# Nanobody substitutions at the interface with an FeS cluster biogenesis domain-containing protein

The target was an FeS cluster biogenesis domain-containing protein from Eubacteriales.

Target sequence: MKQITLDNVFKILDNIKNSNLIAIVNAYELDTVYCIDQFDYELLDEPHGRTLRLISKNGERNYYDFHGIYISLKNIDKISITEDTIYIYLQNQLVKLKFK

Starting nanobody, numbered sequentially rather than by an antibody scheme: DVQLVESGGGLVQPGGSLRLSCAASGFTFSDYDMGWFRQAPGKEREFIGAIVSNGGVKNYAVSEKGRFTISRDNSKNTLYLQMNSLRPEDTAVYYCAALGRFERDFRRPDLYAYWGQGTLVTVSS

A model of the two together, with the target as the first chain:
Amino acid sequence: MKQITLDNVFKILDNIKNSNLIAIVNAYELDTVYCIDQFDYELLDEPHGRTLRLISKNGERNYYDFHGIYISLKNIDKISITEDTIYIYLQNQLVKLKFK
Amino acid sequence: DVQLVESGGGLVQPGGSLRLSCAASGFTFSDYDMGWFRQAPGKEREFIGAIVSNGGVKNYAVSEKGRFTISRDNSKNTLYLQMNSLRPEDTAVYYCAALGRFERDFRRPDLYAYWGQGTLVTVSS
């Protein structure tokens, strides 16, 4: 594994926009897998800090567009990468972004 | 007025497959994120997975990854659950549900506004 910066993560995500993304969220209460078709992302300034939102560009957006995965970026411990996966270590969860 | 009606349940042998359908009426199906839950006798209702309104994001409990696939057809107001490699522990009543508008957490049953009646799936040799 190789450590990378948050800016490196955004560079990778920018290079693979509109492809499919798998995000795995490991938390002590429930582990879940998200499969995102034609993914895109945005950064939100929320009251509790910056949030990474992963969304799908599949189909038309409606005005109830709250869908997506919201990942708080406030307390990142470290970020690592392998050949096919970004690992974002947060205070109480691990987010894996499989980009290949 | 609002109805969610599951179908496709039944008896299946271990290793088999089933496809569940959930027919929606009485609301604008294409505006709602949808989920599948199940409840085995004596157990709490368990999250299986969810799909966003446009179909572009699917969320699965890790325990179900690779075996179950959620899809939707907004032109037919229908939600689907394809279940493969079924095991006896998959025996349960399966429910479809519509997530309350503006909710972000697919995994919490208390955030779902509309529920189906359930369809029984029995996996037994």
């Amino acid at each position: 594994m190789k450590q990378i910066t948050l800016d490196n993560v955004f560079k990778i995500l920018d290079n693979i926009k509109n492809s499919n993304l798998i995000a795995i969220v490991n938390a002590y209460e429930l582990d879940t897998v998200y499969c995102i078709d034609q993914f895109d992302y945005e950064l939100l300034d929320e009251p509790h800090g910056r949030t990474l939102r992963l969304i799908s560009k599949n189909g038309e957006r409606n005005y109830y567009d709250f869908h997506g995965i919201y990942i708080s970026l406030k307390n990142i411990d470290k970020i690592s990468i392998t050949e096919d996966t970004i690992y974002i270590y947060l205070q109480n969860q691990l987010v894996k972004l499989k980009f290949k | 007025d609002v109805q969610l009606v599951e179908s496709g349940g039944g008896l299946v042998q271990p290793g088999g497959s089933l496809r569940l359908s959930c027919a929606a009426s009485g609301f604008t199906f294409s505006d709602y994120d949808m989920g599948w839950f199940r409840q085995a006798p004596g157990k709490e209702r368990e999250f299986i997975g969810a799909i966003v309104s446009n179909g572009g994001v699917k969320n699965y409990a890790v325990s179900e990854k690779g075996r179950f696939t959620i899809s939707r057809d907004n032109s037919k107001n229908t939600l689907y659950l394809q279940m493969n490699s079924l095991r006896p522990e998959d025996t349960a009543v399966y429910y479809c549900a519509a997530l309350g508008r503006f909710e972000r957490d697919f995994r919490r049953p208390d955030l779902y506004a509309y529920w189906g009646q359930g369809t029984l799936v029995t996996v037994s040799s």

Every structure and binding outcome reported here came from computation, not from experiment.

## The CDRs and the target's loops

In step 1, what D31Y and N54H together produced was far weaker predicted binding than in the starting design, which remained the parent. In that design, Asp31 of the binder's CDR1 only grazed target Asn62, while Asn54 of CDR2 lay against target Asn58 and hydrogen-bonded to its backbone. The variant could not be placed reliably on the target. A bulkier histidine may have failed to reproduce the asparagine's bond, but the two substitutions were not separated.

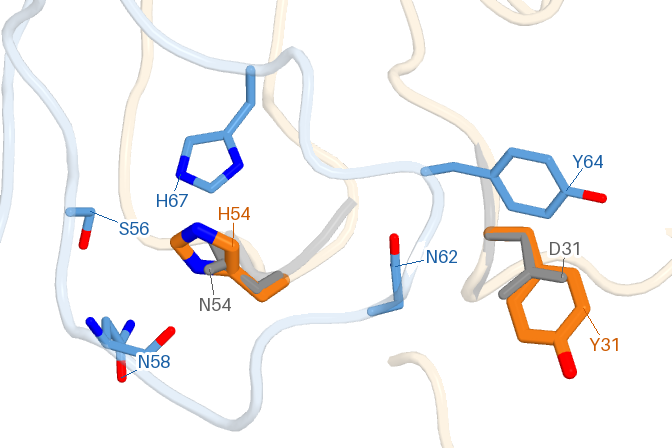
N54H and D31Y overlaid on the parent's pose, with old side chains gray, new ones orange, and target Ser56, Asn58, Asn62, Tyr64 and His67 blue. In every panel, a dashed line is a polar contact in that particular model; some don't hold up in repeat predictions, and the text doesn't count them.

In step 2, R101W pushed predicted binding sharply downward and was discarded. Arg101 in CDR3 had rested against Tyr64 in a target loop, and the tryptophan variant gave no dependable model of the complex. A broad, rigid ring may have fitted poorly where a flexible chain had been.

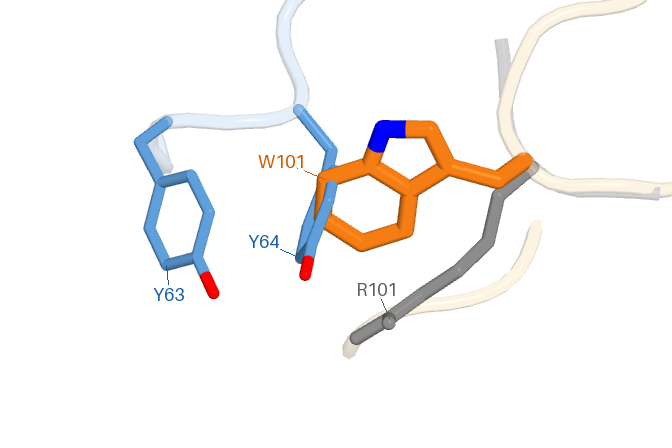
R101W overlaid on the parent's pose, beside target Tyr63 and Tyr64.

With G56V introduced in step 3, the computed affinity fell steeply, and the parent was kept. Gly56 in CDR2 had formed a main-chain hydrogen bond with target Asp37, and with valine no credible bound arrangement emerged. Glycine allows close approach and backbone angles that a branched residue resists, and this position probably needed one or both.

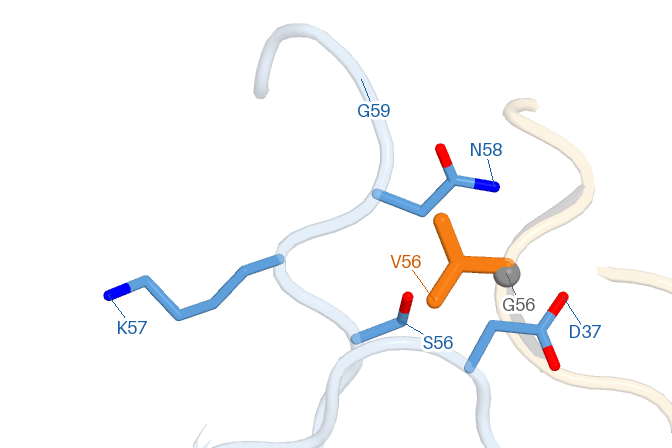
G56V superimposed on the parent's pose, near target Asp37, Ser56, Lys57 and Asn58.

Introducing K58M and F102G in step 4 greatly lowered predicted binding, and neither was retained. Lys58 in CDR2 had paired with target Cys35 through the backbone, and Phe102 in CDR3 had leaned on target Tyr64 and Phe66. The variant's position on the target was uncertain. Methionine can in principle make the same backbone bond, so loss of the aromatic ring was a plausible cause, though it was not tested alone.

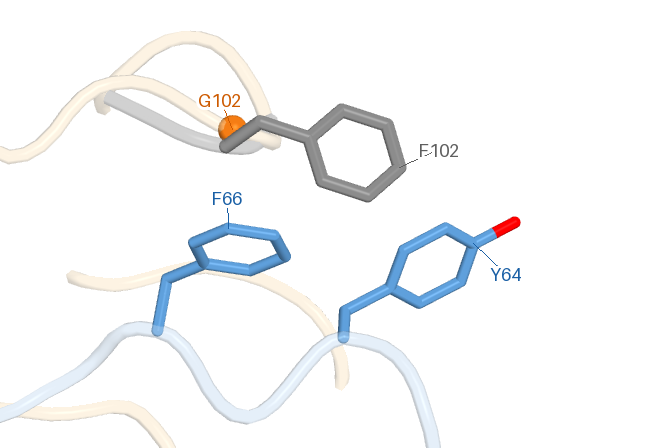
F102G superimposed on the parent's pose, with target Tyr64 and Phe66.

## CDR2 along the target's strands

In step 5, the binder was altered by V57I and N59L, both in CDR2. Its modelled grip on the target was thereby greatly tightened, and this variant became the parent. Binder Val57 had contacted only target Ile36, whereas isoleucine, one carbon larger, reached Tyr34, Ile36, Ile55 and Ile69 on the target's strands. Binder Leu59 gave up the asparagine's hydrogen bond to the backbone of target Val33, but kept contact with Tyr34 and added Thr32.

Elsewhere, binder Asn54 gained a hydrogen bond to the backbone of target Ser56, and binder Arg107 gained one to target Thr32. Binder Val62 and Phe102 lost contact with target Thr32 and Tyr64, respectively. Fuller coverage of a largely nonpolar surface probably explained the gain, which this step could assign only to the pair.

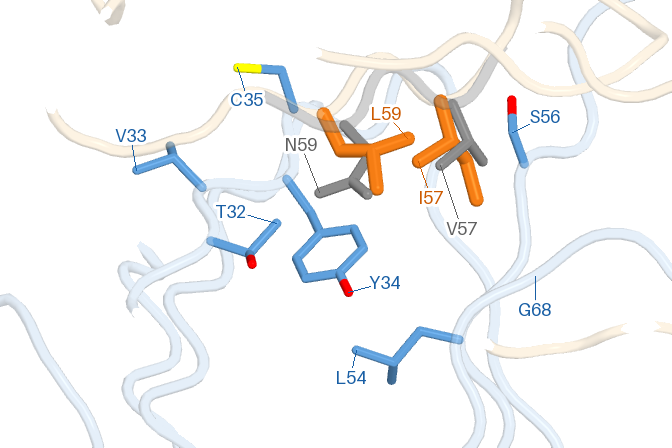
V57I and N59L with target Thr32, Val33, Tyr34, Cys35 and nearby residues.

What D31T and V52Q produced in step 6 was weaker predicted binding, so the parent stood. Binder Thr31 had no stable contact in place of the aspartate's faint one with target Asn62. In CDR2, Val52 had sat against target His67, while glutamine only brushed His67 and Ser56. Binder Asn54 also lost its bond to target Ser56, although binder Val62 regained target Thr32. A long polar side chain may have been a poor replacement for compact valine, but either substitution could have contributed.

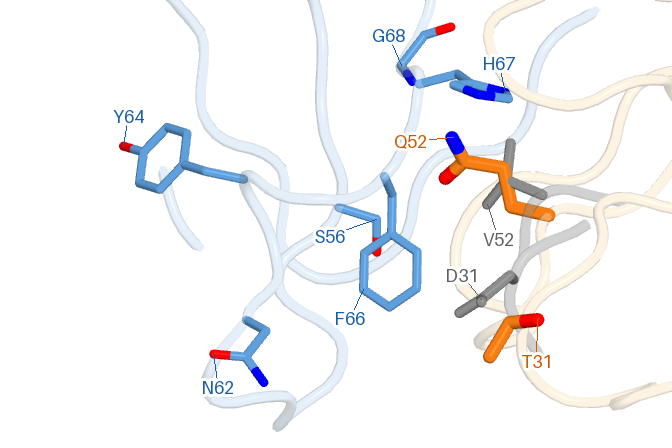
V52Q and D31T with target Ser56, Asn62, Tyr64 and His67 among the residues drawn.

In step 7, the reversion L59N moved computed binding downward, and leucine was kept. Binder Asn59 recovered its hydrogen bond to the backbone of target Val33 and still met Tyr34, but lost the contact with Thr32. This isolated a contribution from Leu59. Nonpolar packing appeared to be worth more here than the hydrogen bond, perhaps because an amide must shed water to form it.

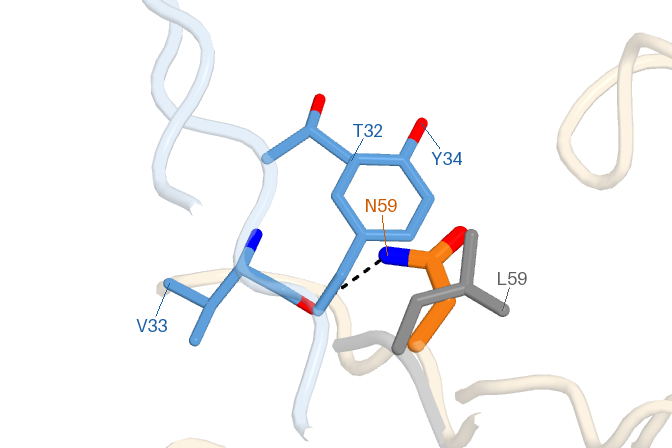
L59N beside target Thr32, Val33 and Tyr34.

## The CDR2 turn and the neighbouring CDRs

With G56D and R101L introduced in step 8, predicted affinity fell far below the parent's, and both were dropped. The backbone of binder Gly56 had bonded to target Asp37 and Ser56, while binder Arg101 by now only skimmed target Tyr64. No trustworthy complex was obtained. The result agreed with the poor tolerance of a side chain at position 56 in step 3, but replacing Arg101 had also been costly alone, so neither substitution could be singled out.

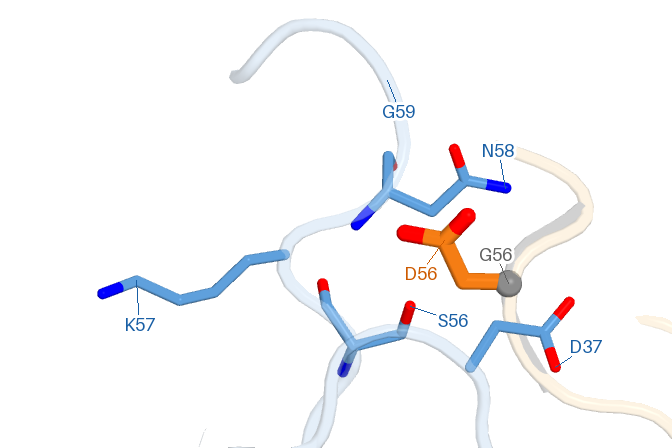
G56D laid onto the parent's pose, near target Asp37, Ser56, Lys57 and Asn58.

Introducing N54D and G55P in step 9 lowered modelled binding severely, leaving the parent unchanged. Binder Asn54 had hydrogen-bonded to the backbones of target Ser56 and Asn58, and binder Gly55 had lightly touched that same Asn58. The variant had no well-defined binding position. Aspartate lacks the amide's hydrogen-bond donor and proline restricts the backbone, so either could have disrupted this turn.

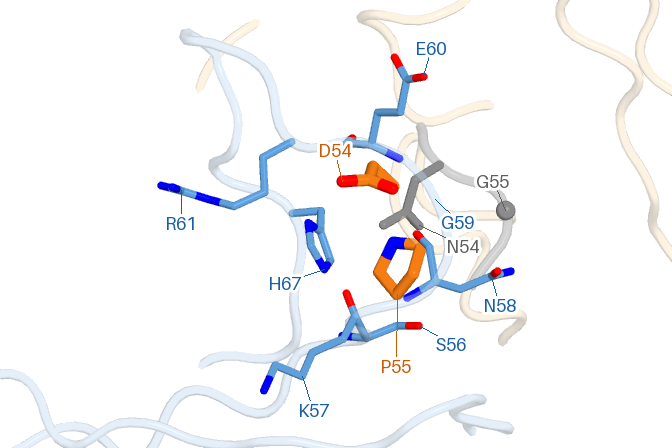
N54D and G55P laid onto the parent's pose, with target Ser56 through Arg61 and His67.

In step 10, the binder was altered by R104M. Its predicted grip was greatly loosened, and arginine was retained. Arg104 in CDR3 had formed a salt bridge with target Glu46 while lying against target Tyr70. Methionine preserved the tyrosine contact but could not pair with the acid, and the bond from binder Asn54 to target Ser56 also disappeared. The charge therefore seemed to supply something that packing alone could not.

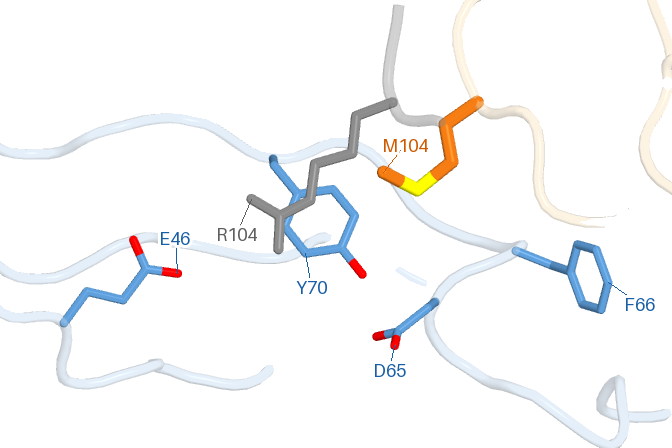
R104M with target Glu46, Asp65, Phe66 and Tyr70.

What N54L produced in step 11 was much weaker computed binding, and it was not carried forward. Leucine resembles asparagine in size, but its side chain cannot hydrogen-bond to the backbone of target Ser56 or Asn58, and the variant could not be positioned with confidence. This single substitution suggested that the amide of binder Asn54 mattered, consistent with the paired substitutions that had placed histidine or aspartate there.

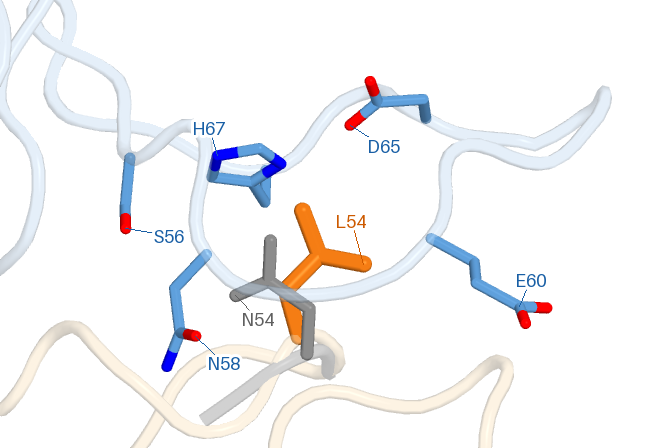
N54L overlaid on the parent's pose, near target Ser56, Asn58, Glu60 and His67.

In step 12, D31E moved predicted binding essentially nowhere, and the parent was kept. Binder Asp31 had made only a glancing contact with target Asn62, and glutamate made no persistent one. This CDR1 position appeared to contribute little. That pointed toward the CDR2 substitutions as the causes in steps 1 and 6, although tolerance of glutamate did not establish tolerance of tyrosine or threonine.

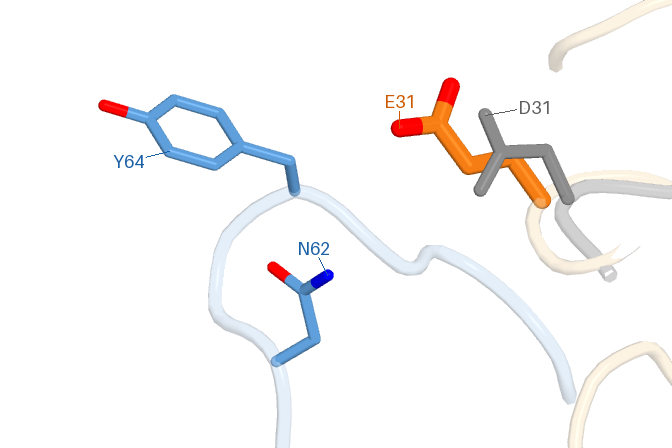
D31E beside target Asn62 and Tyr64.

## CDR3 and the side chains of CDR2

With L59Y and F102G introduced in step 13, the expected affinity fell sharply, and the pair was rejected. Binder Tyr59 still met target Tyr34 and added a hydrogen bond to the backbone of target Gly68, but lost the leucine's contact with target Thr32. Binder Gly102 offered nothing in place of the ring that had rested on target Phe66, and binder Arg107 lost its bond to Thr32. Both variants containing F102G had thus fared badly, but each carried a second substitution that could have shared responsibility.

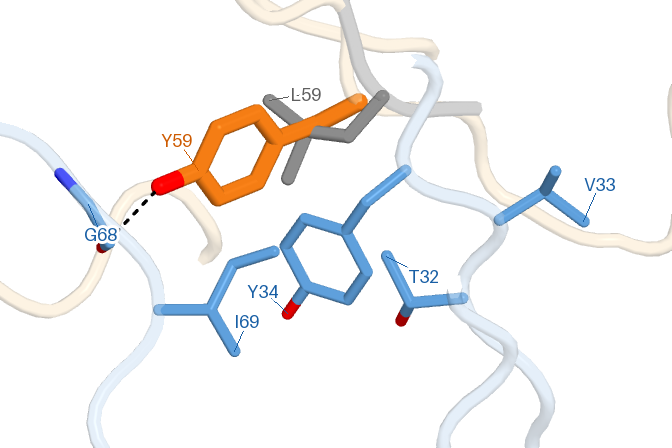
L59Y with target Thr32, Val33, Tyr34, Gly68 and Ile69.

Introducing R107H in step 14 raised predicted binding, and the variant became the parent. Arg107 in CDR3 had hydrogen-bonded to target Thr32. Histidine kept such a bond and also settled against the threonine, while Val62 of the binder's framework regained its own contact with that residue. The compact ring probably suited this small polar side chain because it could bond and pack at the same short distance.

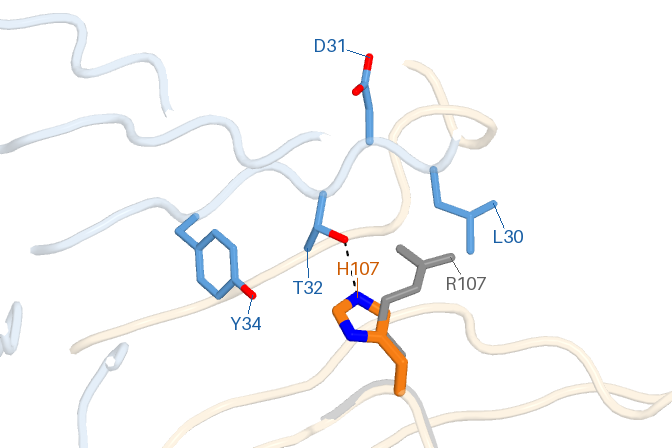
R107H with target Leu30, Asp31, Thr32 and Tyr34.

In step 15, the binder was altered by V52S, which loosened its modelled grip and was set aside. Binder Val52 had pressed against target His67, whereas serine made no lasting contact. Together with the glutamine variant of step 6, this suggested that the histidine ring was best met by a compact nonpolar group large enough to reach it.

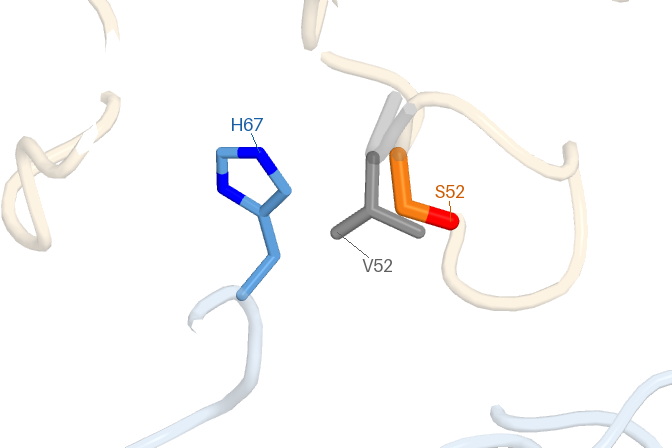
V52S beside target His67.

What F106R produced in step 16 was weaker predicted binding, and phenylalanine stayed. Phe106 in CDR3 had only marginal contact with target Gly68, while arginine formed hydrogen bonds to the backbones of target Phe66 and Gly68. Binder His107 also gained contact with target Leu30. These added contacts did not explain the decline. Partial burial of a charge, or loss of a ring that supported CDR3, may have outweighed them.

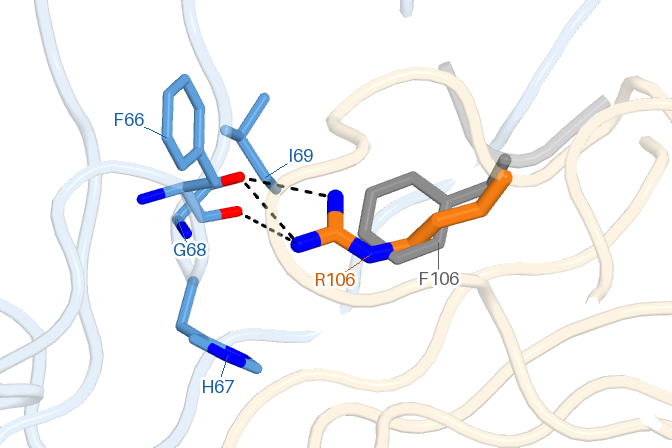
F106R with target Phe66, His67, Gly68 and Ile69.

In step 17, R104I drove computed binding steeply downward and was not adopted. Isoleucine lost both the salt bridge to target Glu46 and the contact with target Tyr70, leaving only a slight touch on target Phe66. Both uncharged replacements of binder Arg104 had therefore caused large losses, whether or not the tyrosine contact survived, which implicated the salt bridge.

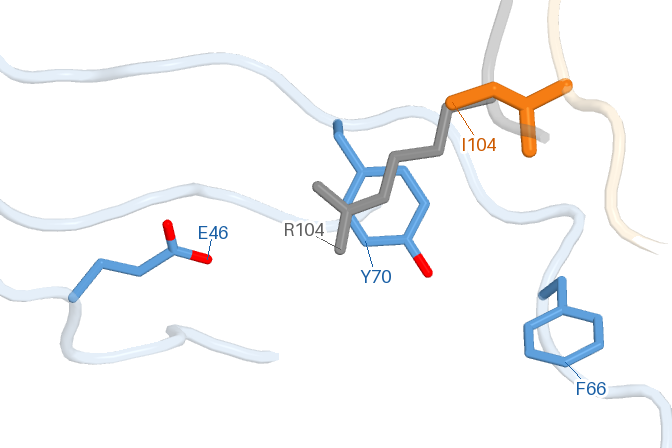
R104I with target Glu46, Phe66 and Tyr70.

## The interface as a whole

The best design was the variant from step 14, which carried V57I, N59L and R107H. It was predicted to bind far better than the starting nanobody, and its interface was modelled with confidence.

Final sequence: DVQLVESGGGLVQPGGSLRLSCAASGFTFSDYDMGWFRQAPGKEREFIGAIVSNGGIKLYAVSEKGRFTISRDNSKNTLYLQMNSLRPEDTAVYYCAALGRFERDFHRPDLYAYWGQGTLVTVSS

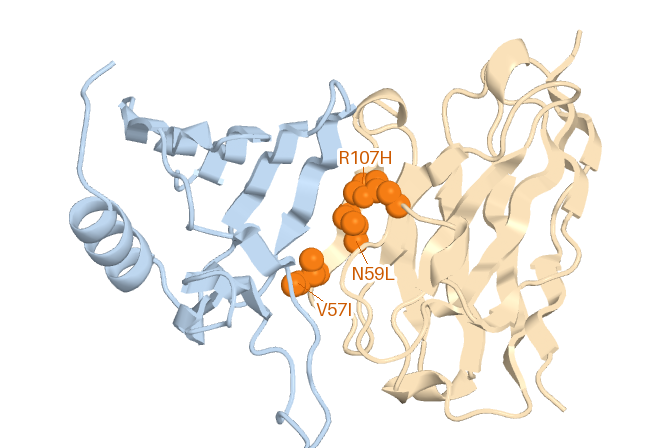
The whole final complex, with the target pale blue, the binder pale orange, and the side chains from V57I, N59L and R107H as orange spheres.

The predictions favored a binder that paired its backbone with the target's strand and covered the adjacent surface with aliphatic side chains. Binder Gly56, Lys58, Tyr60 and Val62 made main-chain hydrogen bonds with target Asp37, Cys35, Val33 and Asp31, respectively. Alongside them, binder Ile57 contacted target Ile36, Ile55, His67 and Ile69, and binder Leu59 covered target Thr32 and Tyr34. Leucine's benefit was shown separately, whereas isoleucine was introduced only as part of a pair.

Around this core, the preferred binder residues were a compact nonpolar Val52 against target His67, an amide at Asn54 for the target backbone near Asn58, and glycine at position 56. In CDR3, the predictions favored a positively charged Arg104 for target Glu46 and a histidine at position 107 that both bonded to and packed against target Thr32. They also supported keeping binder Phe102 against target Phe66, though only through paired substitutions.

The changes to avoid, by these predictions, were adding a side chain at binder position 56, removing the amide at 54 or the charge at 104, and placing polar residues at 52 or 59. Binder Arg101 and Phe106 were best left alone despite their sparse contacts, while binder Asp31 tolerated glutamate. Extra hydrogen bonds were no guarantee of improvement, since asparagine at 59 and arginine at 106 each added bonding to the target's backbone and still lowered predicted binding.